A binder for this site on a bacterial DUF5615 domain-containing protein had a mixed surface to deal with. Much of it was loop, with aromatic rings and prolines lying close to positively charged side chains and polar backbone groups. Covering such a surface means shielding the greasy parts from water without leaving the polar ones short of partners.

Target sequence: MARLFADENFPLPAVEALRRLGHNVLTLHEAGKAQQSIPDNIVLEMASADGRAILTLNRKHFVQLHTKQPSHAGIVVCTFDPDFEGQAHRIHDALTSLHQLTGQLVRVNRLSA

Starting minibinder, 63 residues: SRAYIYQLLYKHYLEDGVKNPDAKDFKKLEEKVLADVPPEYRDVAREMFAQIIEDAEEEEAAQ

Here is the predicted structure of the unmutated complex.
């Protein structure tokens, strides 16, 4: 399954749901970097160095980073969804439909059709 | 912290029973969450809901 790095704004229940689906998710808190105000470009570099795609609600900033730094281990941008289980399944489906995440910008919206 | 605010949002989301909340529904959820948070969390909660509501409006406009 996928190796993911959830930034500090990603809801923990959604992280737990992704882990139940078999994904290897590391949070910024578990990496010991919580509350350090780390710039988004450094967070992306840290995740990529560990072979992890970023999982984030900070959609606009990471889309801009993808444009400027397209060489990364993957970026998954989401809109907030209080249906944490449903969002985790939509993320799971998007990730399992891909051959690989390297250099990819993946968008997961609540109302994707 | 943001985690605490998400927990309150989820509590009210379940109580309201609104499937697939739109921007108007998130504004109602914001009112309920702000009533529950301690004063020191209110600015962060407003910032979080501003982003949530903006994203919901963009998704609705794309439909």
């Amino acid at each position: 399954m996928a190796r993911l790095f959830a930034d500090e704004n990603f809801p923990l229940p959604a992280v737990e749901a992704l882990r139940r689906l078999g994904h290897n998710v590391l949070t910024l808190h578990e990496a010991g970097k919580a509350q350090q105000s780390i710039p988004d470009n450094i967070v992306l570099e840290m995740a990529s160095a560990d072979g992890r795609a970023i999982l984030t609600l900070n959609r606009k900033h990471f889309v801009q980073l993808h444009t400027k730094q397209p060489s990364h281990a993957g970026i998954v941008v989401c809109t907030f969804d209080p249906d944490f289980e449903g969002q985790a399944h939509r993320i799971h489906d998007a990730l399992t439909s891909l051959h690989q995440l390297t250099g990819q910008l993946v968008r997961v919206n609540r109302l994707s059709a | 912290s943001r985690a605490y605010i998400y927990q309150l949002l989820y509590k009210h989301y379940l109580e309201d029973g609104v499937k697939n909340p739109d921007a108007k529904d998130f504004k109602k959820l914001e009112e309920k969450v702000l009533a529950d948070v301690p004063p020191e969390y209110r600015d962060v909660a407003r910032e979080m809901f501003a982003q949530i509501i903006e994203d919901a409006e963009e998704e609705e406009a794309a439909q």

All structures and binding outcomes here came from computation, and none was measured.

In the starting model, the binder's Tyr6, Leu9, Phe26 and Ile52 gathered around target Phe80, while its Tyr10, Tyr13, Pro21 and Phe26 covered target Pro82. Binder Arg2 and Tyr6 hydrogen-bonded to target Asn9, and acidic residues on the binder's third helix paired with target Arg59, Lys60 and Arg110. Each mutant was made from the best design so far and compared with it, and its mutations were kept only if it ranked better.

I5V, in helix 1, left the ranking about the same. Neither isoleucine nor the slightly smaller valine made lasting contact with the target, so the trim removed nothing from the interface.

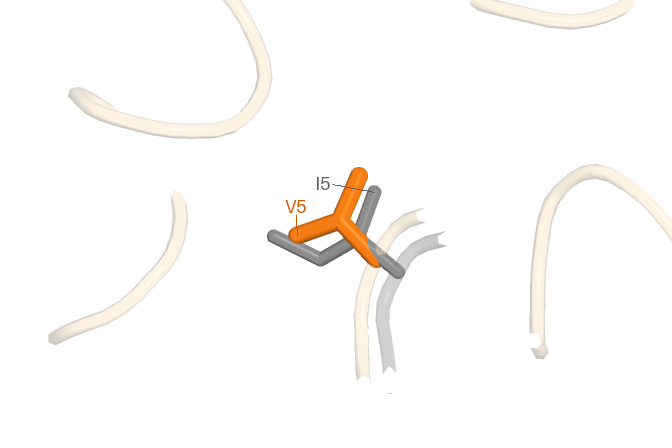
The I5V site, with the old side chain gray and the new one orange; target residues, blue in these close-ups, are too distant to be drawn here. Only one of the repeated predictions is pictured each time, with dashes for its possible hydrogen bonds; some don't hold up in repeat predictions, and the text doesn't count them.

N20S, in the loop after helix 1, made no real difference to predicted affinity. The asparagine had only grazed target Arg110, and the serine grazed Arg110 and Leu111. Binder Gln63 also settled against target Leu111, with no evident benefit.

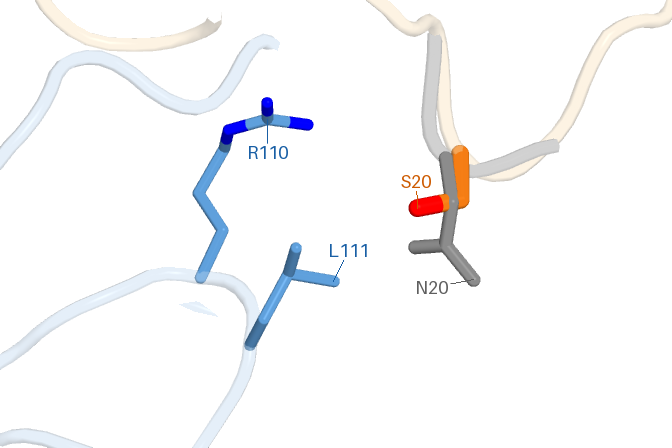
N20S beside target Arg110 and Leu111.

Y10P+E59Q ranked worse. In helix 1, binder Tyr10 had rested on target Pro82 and Phe84, and proline, which also tends to disturb helices, held neither. In helix 3, Gln59 kept the glutamate's contacts with target Asn109 and the Arg110 backbone and added a hydrogen bond to Ser112, but it lost Thr79 and the salt bridge to Arg110. Either mutation could have been responsible.

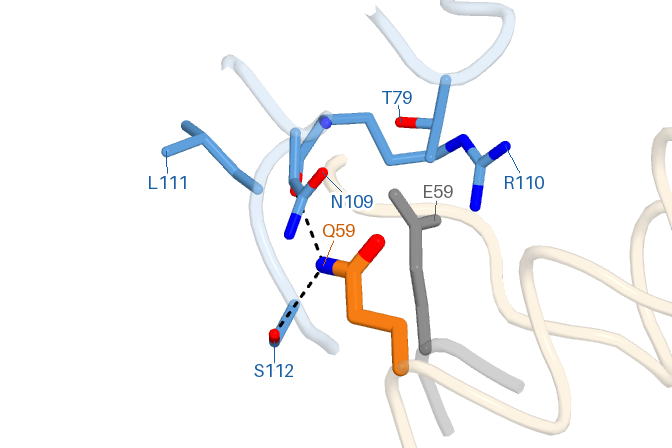
E59Q among target Thr79, Asn109, Arg110, Leu111 and Ser112.

With Y13N+P21W, the modelled interface deteriorated. Binder Asn13, in helix 1, still touched target Pro82, as the tyrosine had. In the loop, Trp21 kept the backbone hydrogen bond to target Arg110 but gave up the proline's contact with Pro82, and farther away binder Glu58 lost its salt bridge to target Arg59. Poorer nonpolar cover for Pro82 was a plausible cause, though the two mutations were not separated.

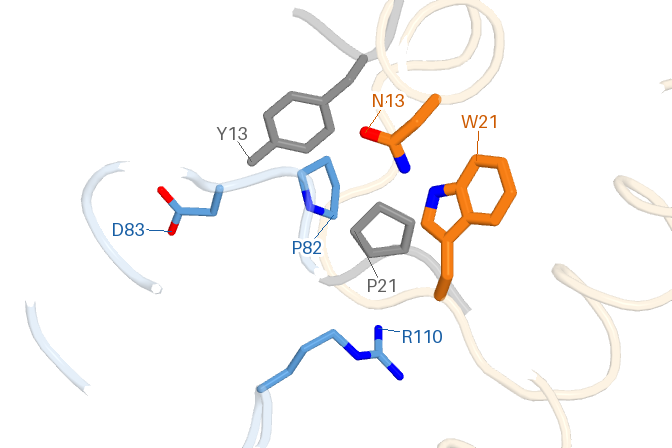
P21W and Y13N with target Pro82, Asp83 and Arg110.

N20W ranked about level with the starting design. The indole lay against target Arg110 and Leu111, where asparagine had hardly reached, but binder Pro21 and Phe26 came away from target Pro82. Gains and losses may have cancelled. Together with the serine result, this suggested a position tolerant of very different sizes.

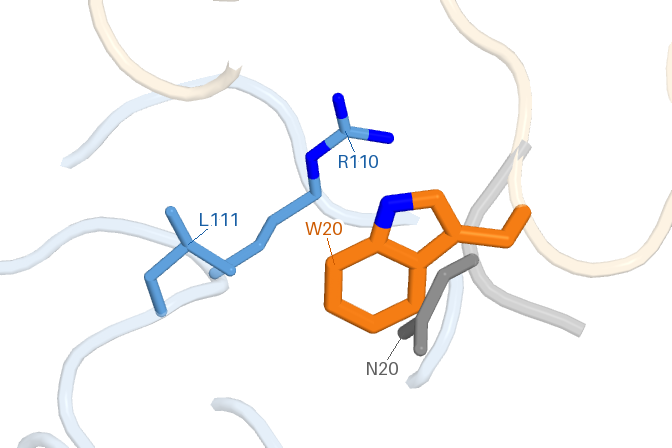
N20W next to target Arg110 and Leu111.

L9F was predicted to bind worse. Binder Leu9, in helix 1, had sat against target Phe80, and the mutant could not be placed reliably, so its contacts were unknown. A larger, rigid ring may have crowded a space that leucine already filled.

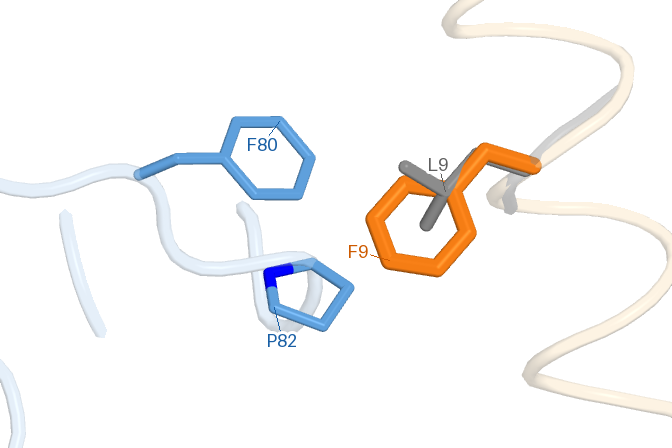
L9F laid onto the earlier design's pose, with target Phe80 and Pro82.

Predicted affinity rose with D22S+R42A, which became the best design so far. Neither position 22 in the loop nor position 42 in helix 3 made stable contact with the target before or after, so the contacts did not explain the gain. An effect on the binder's own conformation was possible, but neither mutation could be credited alone. Both were carried forward.

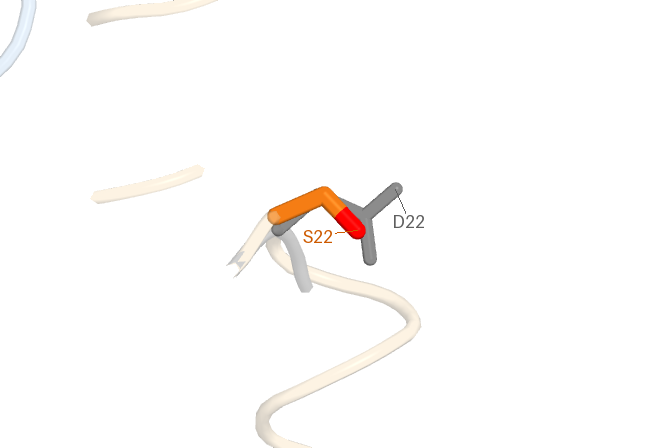
The D22S site, with no target residue near enough to draw.

D55Q, in helix 3, left predicted affinity essentially unchanged and was not kept. The aspartate had formed a salt bridge with target Arg59. Glutamine stayed against target Thr79 and instead hydrogen-bonded to the backbones of Leu57 and Phe80, while binder Glu58 also lost its pairing with target Arg59. Neutral hydrogen bonds apparently made up for the lost charge pairs.

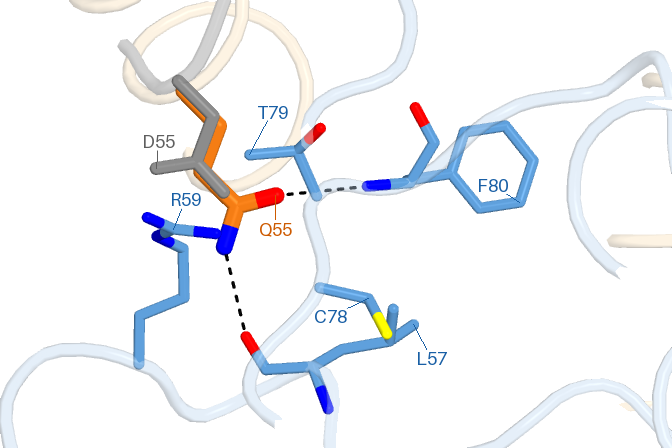
D55Q with target Leu57, Arg59, Cys78, Thr79 and Phe80.

E30M, in helix 2, ranked worse. Neither side chain engaged the target, yet helix 1 changed its hold: binder Arg2 and Tyr6 lost their hydrogen bonds to target Asn9, and Tyr6 traded target Pro11 for Leu57. Those losses may have mattered, but how position 30 brought them about was unclear.

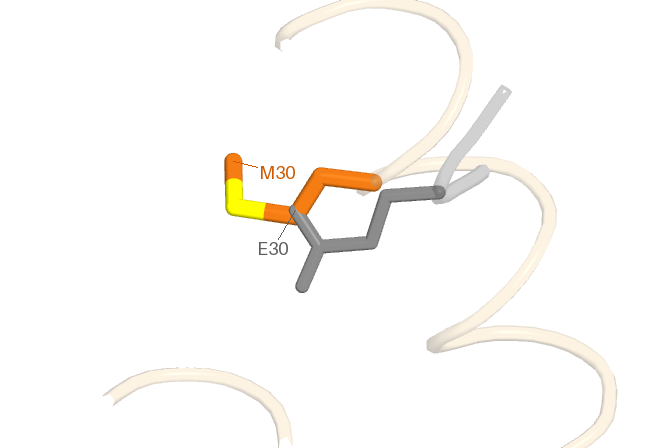
The E30M site, with no target residue within drawing range.

The modelled interface deteriorated with F26W+Q63M. In helix 2, tryptophan covered target Phe80 and Pro82 as phenylalanine had, and the C-terminal methionine lay against target Leu111, which glutamine had only brushed. However, helix 1 again lost its hydrogen bonds to target Asn9 and its contact with Pro11. The added nonpolar bulk seemingly did not compensate.

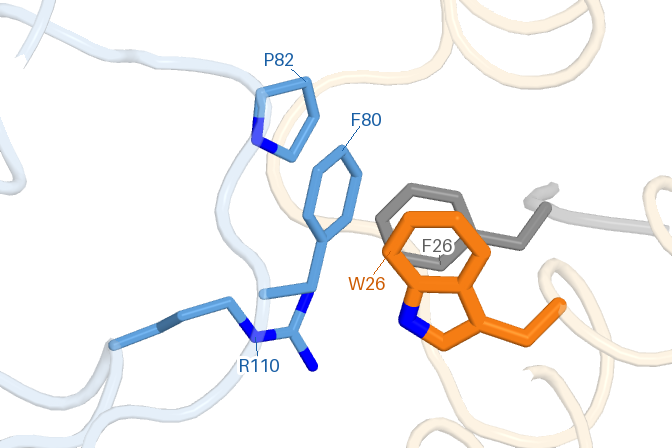
F26W with target Phe80, Pro82 and Arg110.

For I5V+M48I, predicted affinity fell. Neither position, in helices 1 and 3 respectively, held on to the target in either form, but the same links to target Asn9 and Pro11 disappeared. Since I5V had been neutral, suspicion fell on M48I or the combination, perhaps through altered packing within the binder, although the single mutant had been tested on an earlier background.

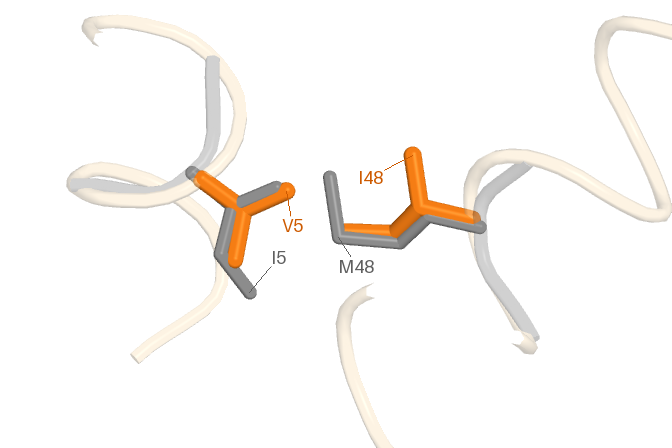
I5V and M48I, with the old binder laid onto the new pose and no target residue close enough to show.

Y13A+E59D was predicted to bind worse. Alanine no longer reached target Pro82 as binder Tyr13 had. Asp59 kept target Asn109 and the Arg110 backbone hydrogen bond but lost Thr79, Leu111 and the Arg110 salt bridge, suggesting that these contacts needed glutamate's extra length. The helix 1 hydrogen bonds to target Asn9 went too, and the cost could not be divided between the mutations.

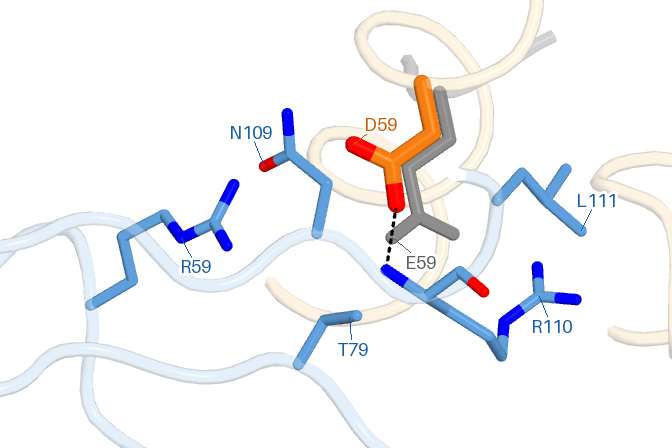
E59D with target Arg59, Thr79, Asn109, Arg110 and Leu111.

R2N+I52F ranked far worse. Binder Arg2, at the start of helix 1, had lain against target Asn9 and hydrogen-bonded to it, while Ile52 in helix 3 had touched target Phe80. The mutant gave no trustworthy binding geometry. Asparagine may have been too short, phenylalanine too bulky, or both.

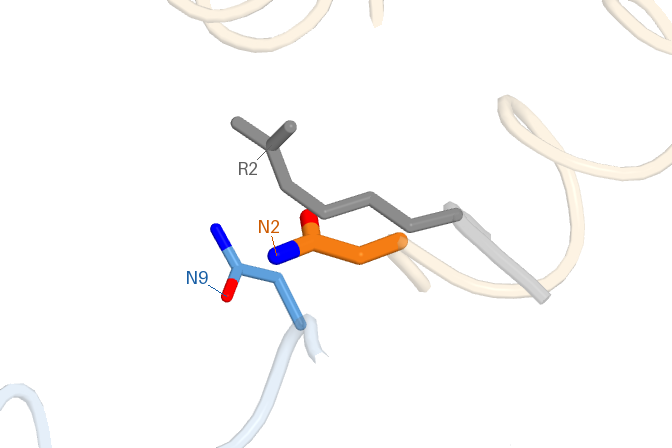
R2N near target Asn9.

With P21T, predicted affinity fell. Threonine preserved the loop's backbone hydrogen bond to target Arg110 but lost the contact with Pro82, and the helix 1 hydrogen bonds to target Asn9 vanished. Tryptophan at this position had also let go of target Pro82, so proline probably contributed through the fit of its ring or by stiffening the loop.

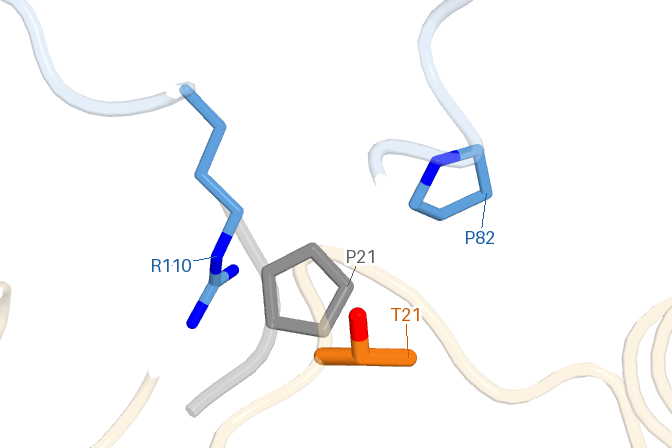
P21T with target Pro82 and Arg110.

F26Q was predicted to bind far worse. The phenyl ring had covered target Phe80 and Pro82, whereas glutamine merely skimmed Phe80 and Arg110. The binder shifted on the target, and its Arg2 and Tyr6 lost their hydrogen bonds to target Asn9, although the backbone of its Ala3 gained one. A flexible polar amide was presumably a poor substitute for a flat hydrophobic face against these rings.

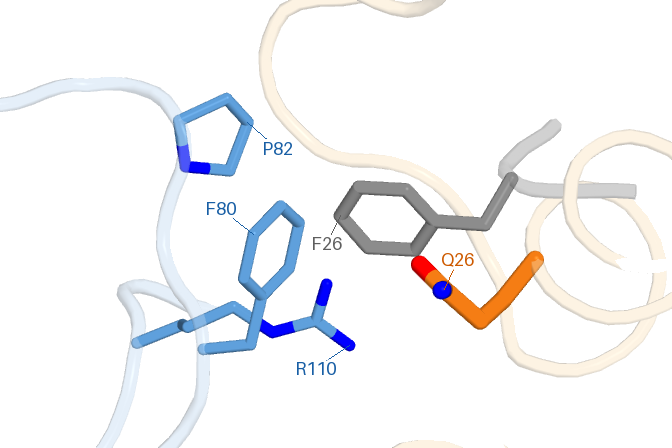
F26Q alongside target Phe80, Pro82 and Arg110.

With A3Q, the modelled interface improved greatly, and this mutant became the best design so far. Binder Ala3, in helix 1, had made no persistent contact. Glutamine reached across to hydrogen-bond with the backbones of target Phe10 and Leu12 and rested against Leu12. Its length and amide tip likely let it satisfy those backbone groups, anchoring the start of the helix without sacrificing existing contacts.

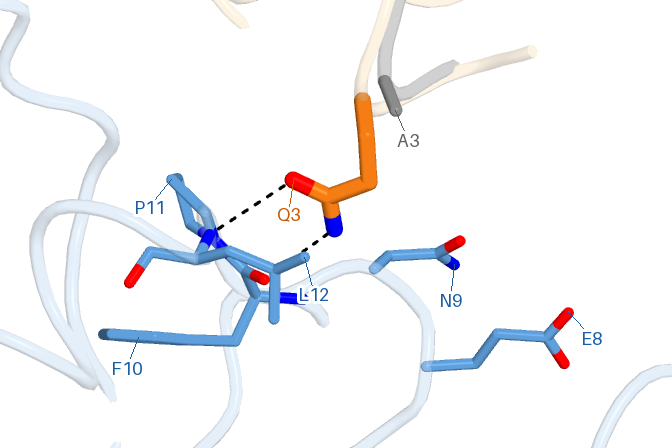
A3Q with target Glu8, Asn9, Phe10, Pro11 and Leu12.

F26I+E60F ranked worse than the design carrying Gln3. Binder Phe26 had contacted target Phe80, Pro82 and Arg110, but isoleucine only grazed Arg110. In helix 3, Phe60 lay against target Leu111, which glutamate had scarcely reached. Meanwhile binder Arg2 let go of target Asn9, and Gln3 lost its bond to target Phe10 while gaining a backbone bond to Asn9. F26I was not isolated, but its lost contacts suggested that position 26 needed shape as well as hydrophobicity.

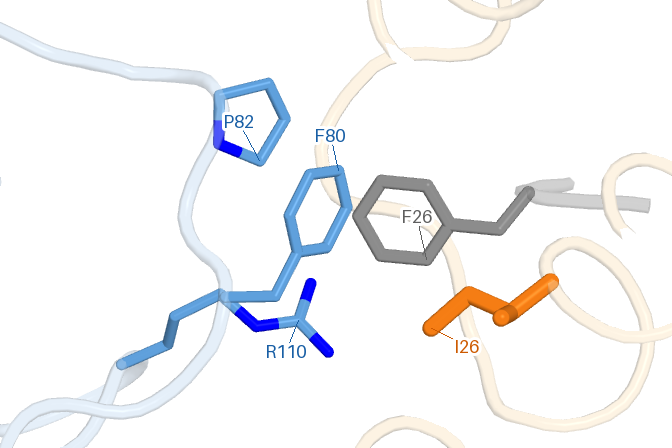
F26I shown with target Phe80, Pro82 and Arg110.

The best design overall was A3Q+D22S+R42A, which ranked far better than the start and had a confidently predicted interface.

Its sequence: SRQYIYQLLYKHYLEDGVKNPSAKDFKKLEEKVLADVPPEYADVAREMFAQIIEDAEEEEAAQ

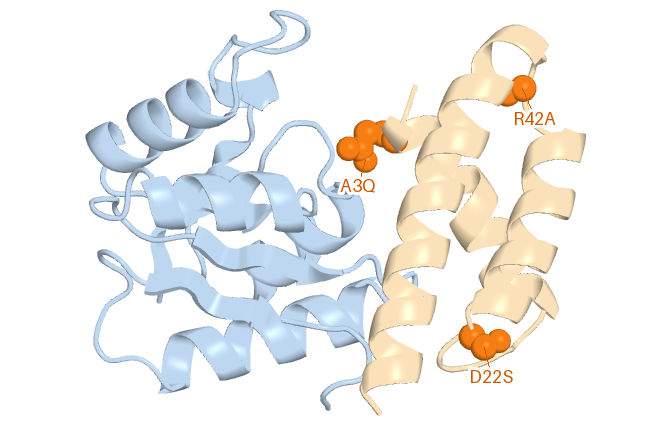
The whole final complex, with the target pale blue, the binder pale orange and the side chains that differ from the start as orange spheres.

The predictions favored a closely fitted nonpolar cover for target Phe80 and Pro82, made from binder Tyr6, Leu9, Tyr13, Pro21, Phe26 and Ile52, with Tyr10 on target Phe84. Single mutants gave the clearest support for leucine at 9, proline at 21 and phenylalanine at 26. At one edge, they favored glutamine at binder position 3 to reach the target backbone at Phe10 and Leu12, with binder Arg2 and Tyr6 still bonded to target Asn9. At the other, the acidic face of helix 3 met target Arg59, Lys60 and Arg110. There, glutamate at binder position 59 made a salt bridge that neither glutamine nor aspartate retained, while position 55 accepted a neutral amide.

The changes to avoid, by these predictions, were extra bulk around target Phe80, a polar or smaller side chain at binder position 26, and loss of the proline at 21. Added hydrophobic contact with target Leu111 never came with a better ranking. Positions away from the interface also needed care, since mutations there moved predicted affinity in both directions.